# Point mutations in a minibinder against Gemella thiol peroxidase

The target is thiol peroxidase from Gemella.

Target sequence: MNKNITFKGTPVTVQYKGIDVNSVCPNFRAVKSDMTDFDLENYKGKVLVINSFPSIDTGICAMQTVRFNKEMANYKDLVAITVSKDLPFALGRFCANNGIENAVTVSDYKYRDFENNLGGLINELALLARQVIIVDKSGVVRYVELVEEVGSEPNYEEALKVIKSLL

Starting binder sequence: SPPPDSPEGRRQAAVQARKMRLWGIAEREYQAAPARVDAEVAGTPSEFEQLKLYTRLRQRFARILPAIDRIQ

All structures and binding changes described here are computed, and none has been checked by measurement.

1. The starting design is the first incumbent, the best design so far. The first step puts glutamate in place of its Arg58, which lies in helix 2 against target Lys85 and Leu87. The variant is predicted to perform worse than the incumbent and is set aside. It cannot be placed reliably on the target, possibly because the new negative charge is repelled by nearby target Asp57 and Asp86.

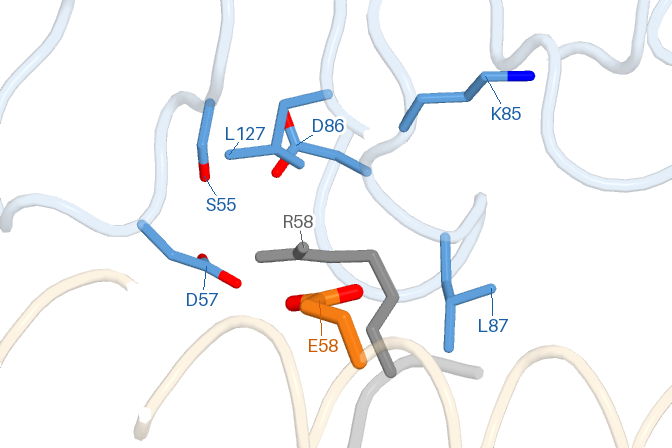
Glutamate (orange) in place of binder Arg58 (gray), with target residues in blue, including Asp57, Lys85, Asp86 and Leu87. Dashes in these pictures mark polar contacts in a single prediction; the discussion ignores those that don't recur across predictions.

2. Serine goes in place of binder Thr55, a helix 2 residue that touches target Leu125 and hydrogen-bonds to its backbone. Recognition of the target is expected to continue largely unaltered, and threonine stays. Serine keeps the hydrogen bond and rests against target Leu127 instead, while binder Leu65 loses touch with target Met35. The threonine methyl group appears dispensable.

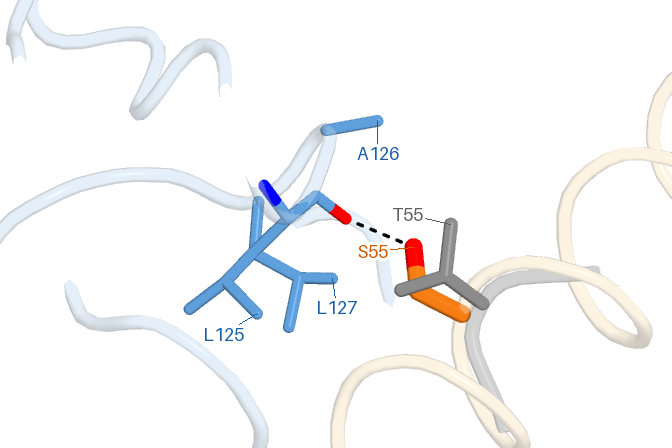
Serine in place of binder Thr55, with target Leu125, Ala126 and Leu127.

3. Threonine goes in place of binder Phe48, whose ring extends from helix 2 to target Phe7, Thr10, Val12, Glu124 and Leu125. The mutation impairs predicted binding and is dropped. No dependable bound structure emerges, but a small polar side chain probably suits this largely hydrophobic patch poorly.

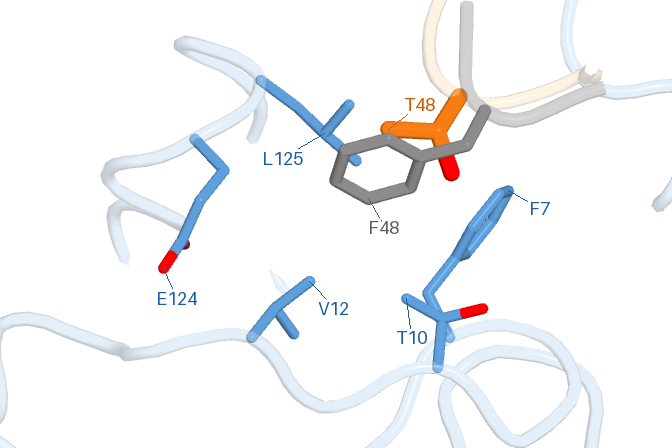
Threonine in place of binder Phe48, with target Phe7, Thr10, Val12 and Leu125.

4. This step puts phenylalanine in place of binder Thr55, the hydrogen-bond partner of the target Leu125 backbone. The resulting binder is predicted to underperform the incumbent and is not kept. Its position on the target is uncertain. The ring cannot supply the hydrogen bond and may also crowd the site.

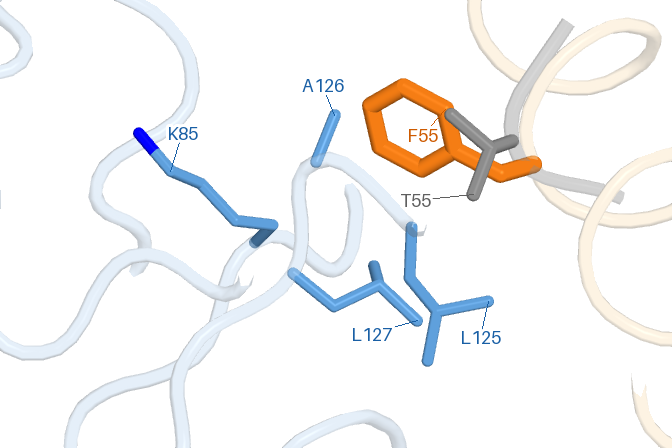
Phenylalanine in place of binder Thr55, with target Lys85, Leu125, Ala126 and Leu127.

5. Valine goes in place of binder Leu65, which sits in helix 2 among target Met35, Leu87, Phe89 and Tyr109. Modelled engagement with the target fades, so leucine stays. The new contacts are unresolved. Valine may be too short to fill this hydrophobic site, and its branching near the backbone is less favorable in a helix.

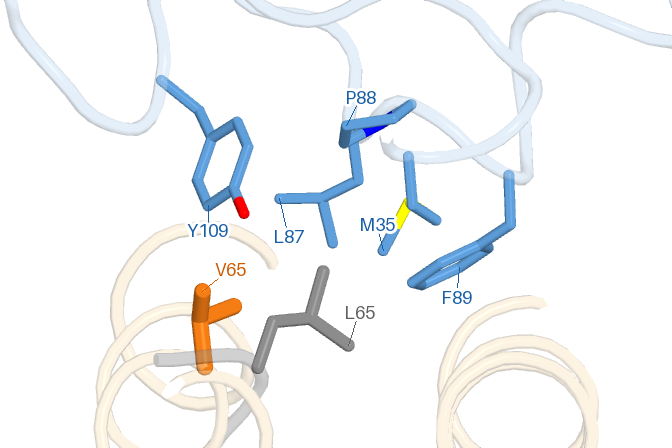
Valine in place of binder Leu65, with target Met35, Leu87, Phe89 and Tyr109.

6. Phenylalanine goes in place of binder Leu51, a helix 2 residue touching target Phe7, Thr58 and Leu125. The variant is computed to perform worse than the incumbent and is discarded. It has no well-defined placement. Since both side chains are hydrophobic, the size or shape of the ring is the likely difficulty.

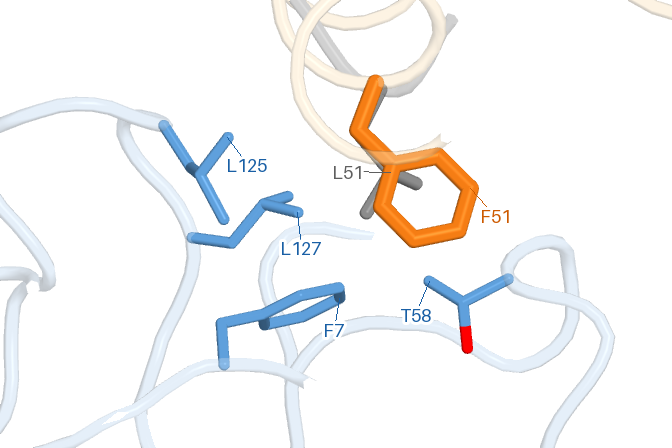
Phenylalanine in place of binder Leu51, with target Phe7, Thr58, Leu125 and Leu127.

7. This step puts valine in place of binder Phe48, which covers target Phe7, Thr10, Val12, Glu124 and Leu125. Predicted recognition remains about the same, and the incumbent stands. Valine reaches only target Phe7 and Thr10. It resembles the threonine of step 3 in shape, which suggests that nonpolar character matters more here than size.

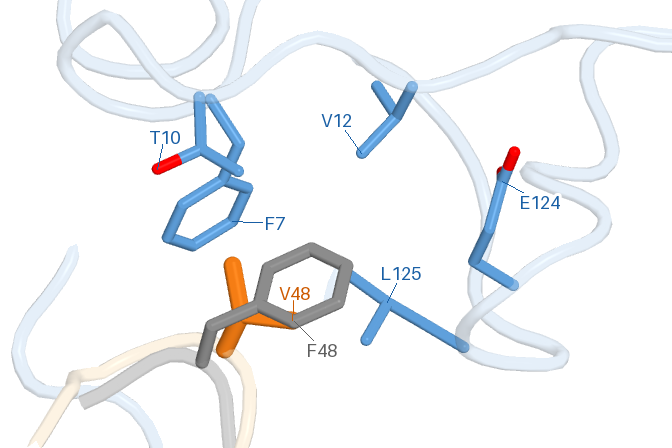
Valine in place of binder Phe48, with target Phe7, Thr10, Val12 and Leu125.

8. Methionine goes in place of binder Glu27, which lies in helix 1 against target Phe89. The mutation severely impairs predicted binding and is rejected. No reliable complex is obtained. The old contact does not explain so large a loss, since methionine usually sits well against aromatic rings, but the glutamate's charge may matter.

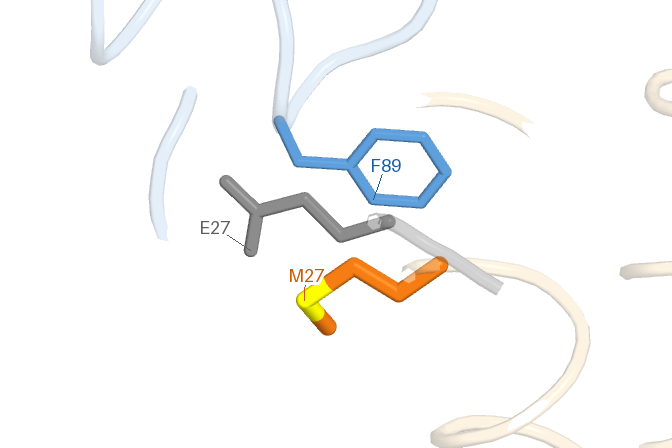
Methionine in place of binder Glu27, with target Phe89.

9. Glutamine goes in place of binder Tyr30, a helix 1 residue that hydrogen-bonds to target Asp57 and lies against target Leu87 and Phe89. This binder is predicted to underperform the incumbent by a wide margin, so tyrosine stays. Its bound arrangement is uncertain. Glutamine can form hydrogen bonds but probably cannot replace the ring's broad hydrophobic surface.

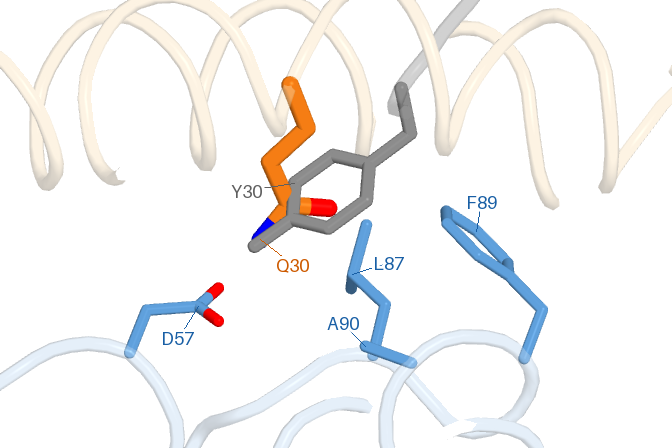
Glutamine in place of binder Tyr30, with target Asp57, Leu87 and Phe89.

10. Arginine goes in place of binder Thr55, which contacts target Leu125 and bonds to its backbone. Engagement is expected to remain steady, and the mutation is not adopted. Arginine hydrogen-bonds to the backbone of target Glu124 and touches target Leu125 and Ala126, while binder Arg58 loses contact with target Lys85 and Leu87. The position seems to accept polar side chains of different lengths that can bond to this stretch of backbone.

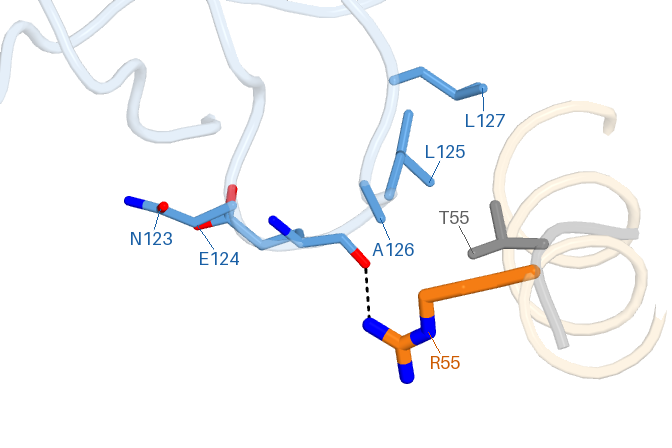
Arginine in place of binder Thr55, with target Glu124, Leu125 and Ala126.

11. This step puts phenylalanine in place of binder Tyr30, whose hydroxyl bonds to target Asp57 and whose ring meets target Leu87 and Phe89. The variant is predicted to perform worse than the incumbent and is dropped. The ring contacts survive, but the hydrogen bond is gone. Together with the larger loss in step 9, this suggests that both ring and hydroxyl contribute.

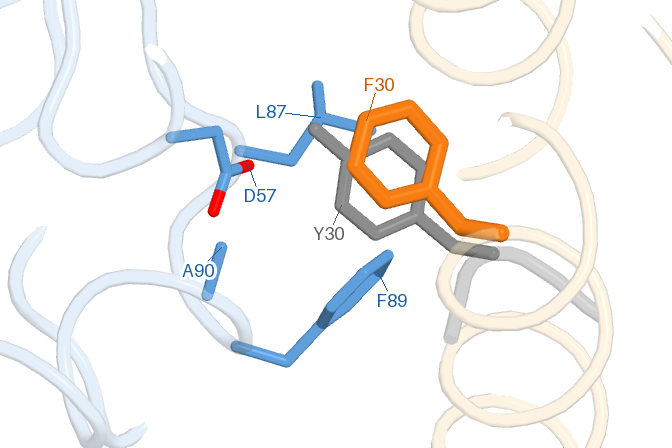
Phenylalanine in place of binder Tyr30, with target Asp57, Leu87 and Phe89.

12. Leucine goes in place of binder Glu27, next to target Phe89. Recognition is expected to deteriorate, so glutamate stays. The variant's contacts cannot be assigned with confidence. The loss is smaller than with methionine, but both results hint that this position needs charge or polarity despite its aromatic neighbor.

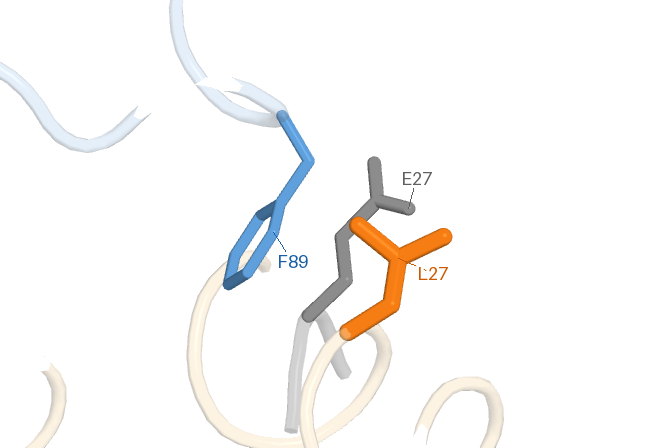
Leucine in place of binder Glu27, with target Phe89.

13. Glutamine goes in place of binder Asp69, which forms a salt bridge from helix 2 to target Lys110. The mutation weakens computed binding and is set aside. No trustworthy bound structure results, but removal of the negative charge opposite the lysine is the likely cause.

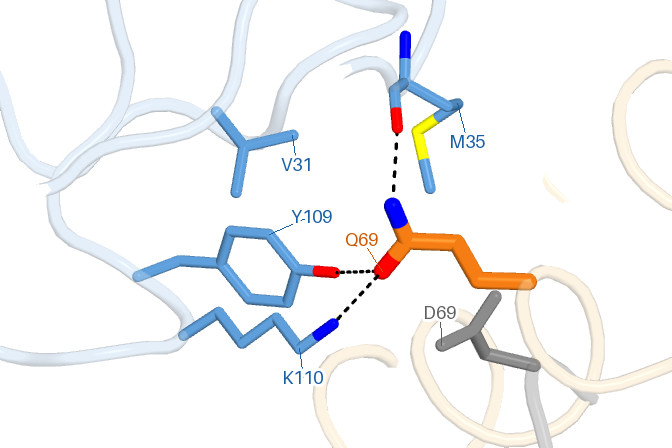
Glutamine in place of binder Asp69, with target Met35, Tyr109 and Lys110.

14. Leucine goes in place of binder Pro66, a helix 2 residue resting on target Tyr109. This binder is predicted to outbind the incumbent by a wide margin and replaces it. Leucine touches both Tyr109 and Lys110 of the target. Elsewhere, binder Thr55, Phe61 and Leu65 lose their packing against target Leu125, Leu87 and Met35, respectively. The gain may reflect both the added contact and a more regular helix, since proline lacks the backbone NH used in helical hydrogen bonds.

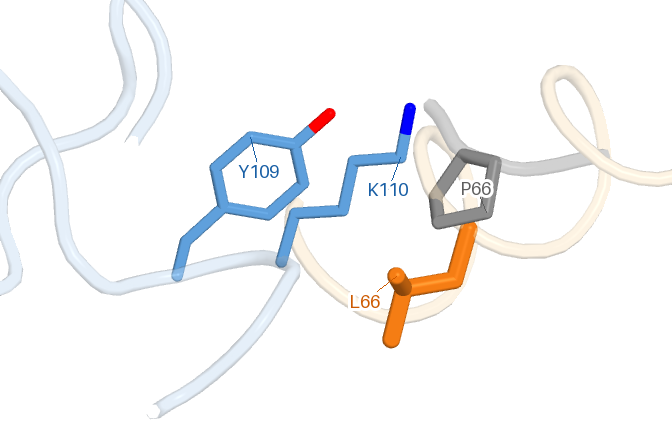
Leucine in place of binder Pro66, with target Tyr109 and Lys110.

15. Valine goes in place of binder Arg58, which now hydrogen-bonds to the backbone of target Lys85 and Ala126 as well as touching target Lys85 and Leu87. Modelled engagement remains steady, and arginine stays. Valine keeps only the Leu87 contact, but binder Leu51 now reaches target Leu127, and binder Tyr54 touches target Ser55 and hydrogen-bonds to target Asp86. These additions may offset the losses. Although the incumbent has changed since step 1, the loss there may owe more to adding glutamate than to removing arginine.

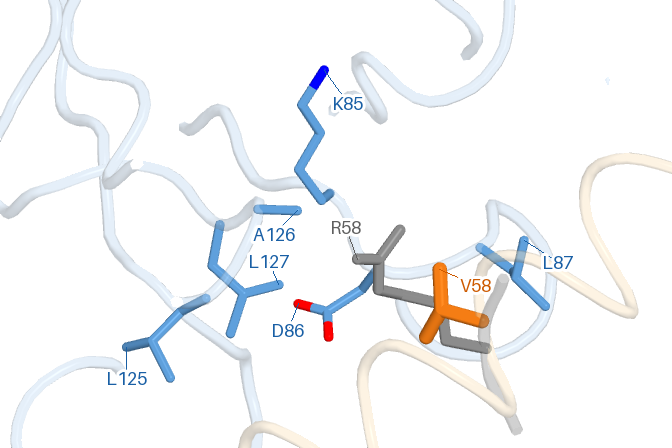
Valine in place of binder Arg58, with target Lys85, Asp86, Leu87 and Ala126.

16. This step puts tyrosine in place of binder Trp23, which lies in helix 1 against target Met35. The variant is predicted to perform better than the incumbent and is carried forward. Tyrosine keeps the contact, and binder Met20 now joins it on Met35. The smaller ring may leave room for that approach.

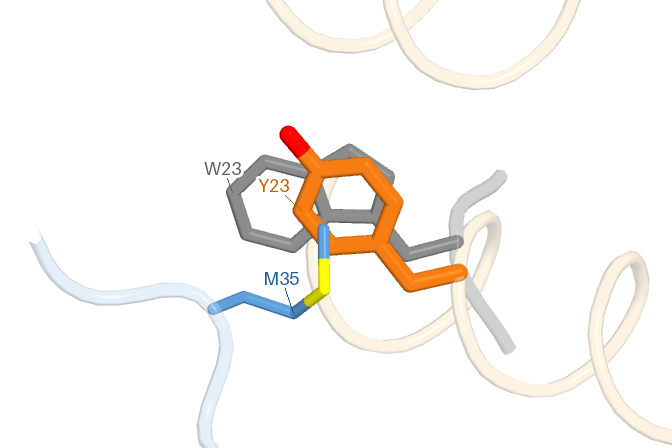
Tyrosine in place of binder Trp23, with target Met35.

17. Arginine goes in place of binder Pro34, a helix 1 residue with no persistent contact to the target. Recognition is expected to improve, and the variant becomes the incumbent. Arginine forms a salt bridge with target Asp57, while binder Arg58 gains a hydrogen bond to target Ser55 and a salt bridge to target Asp86. Charge pairing probably helps, though its effect cannot be separated from that of removing a helical proline.

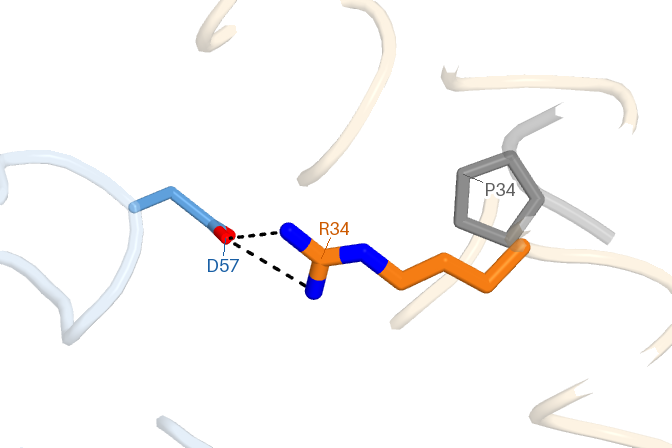
Arginine in place of binder Pro34, with target Asp57.

18. Glutamine goes in place of binder Tyr23, which touches target Met35. The mutation leaves predicted binding about where it is, so tyrosine stays. Glutamine still meets Met35, but binder Met20 no longer does. Neither an aromatic ring nor the Met20 contact therefore seems essential, and the gain in step 16 may come mainly from shedding the bulk of tryptophan.

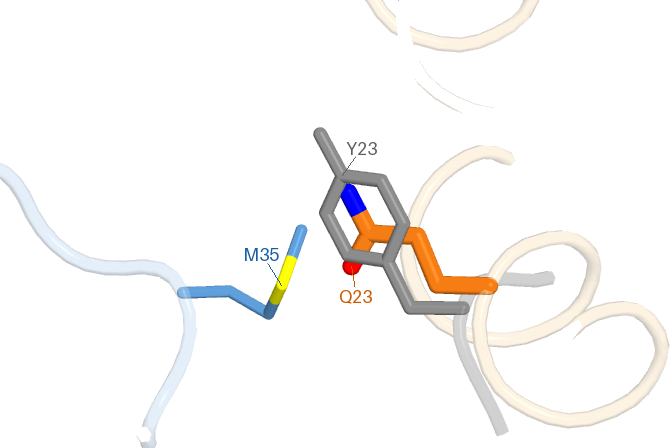
Glutamine in place of binder Tyr23, with target Met35.

19. Asparagine goes in place of binder Thr55, which retains its hydrogen bond to the target Leu125 backbone. This binder is predicted to match the incumbent, which stands. Asparagine preserves the bond and also touches target Leu127. As with serine and arginine, a hydrogen bond to this target loop appears to be sufficient.

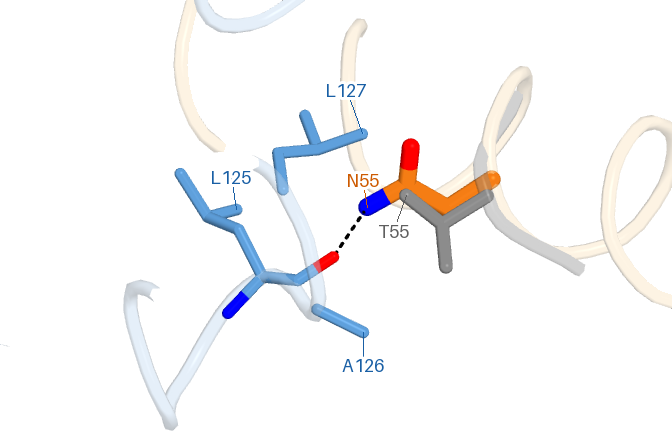
Asparagine in place of binder Thr55, with target Leu125, Ala126 and Leu127.

The best design overall carries leucine in place of Pro66, tyrosine in place of Trp23 and arginine in place of Pro34. It is predicted to bind far better than the starting design, and its interface is modelled with confidence.

Final binder sequence: SPPPDSPEGRRQAAVQARKMRLYGIAEREYQAARARVDAEVAGTPSEFEQLKLYTRLRQRFARILLAIDRIQ

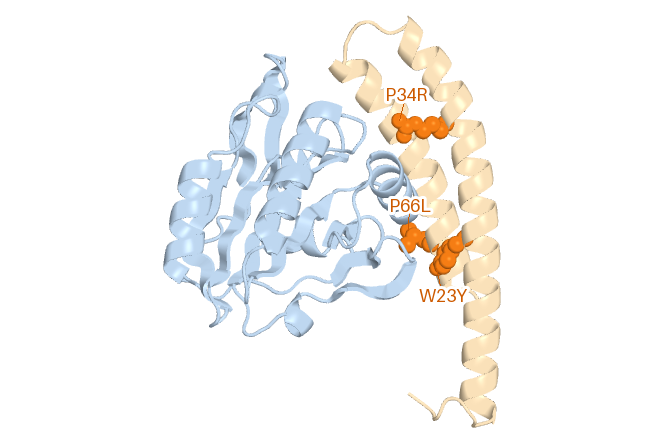
The final complex, with the target in pale blue, the binder in pale orange and the side chains that differ from the start as orange spheres.

The predictions favor a binder that covers the target's hydrophobic patches with well-fitted side chains. Around target Phe7 and Leu125, binder position 48 needs a nonpolar residue, either phenylalanine or valine, and position 51 prefers leucine to phenylalanine. Around target Leu87, Phe89 and Tyr109, the favored binder residues are Tyr30, Leu65 and Leu66. The preference for tyrosine over phenylalanine at 30 comes from the starting design, and its hydrogen bond to target Asp57 is absent from the final model. Beside target Met35, binder position 23 accepts tyrosine or glutamine, both smaller than tryptophan.

Complementary charges surround these patches. Binder Arg34 pairs with target Asp57, binder Asp69 with target Lys110, and binder Glu27 with target Arg93, a salt bridge in the final model that may explain the preference for glutamate. Binder Glu47 pairs with target Lys8 but is untested. Binder Arg58 meets target Asp57 and Asp86, although valine serves about as well in the background where it is tried. Binder position 55 suits a hydrogen-bond donor directed at the backbone of target Glu124 or Leu125.

In the binder, the predictions disfavor proline at helical positions 34 and 66, phenylalanine at 51 or 55, threonine at 48, valine at 65 and glutamate at 58. They also argue against losing the negative charge at 27 or 69, or the aromatic ring at 30.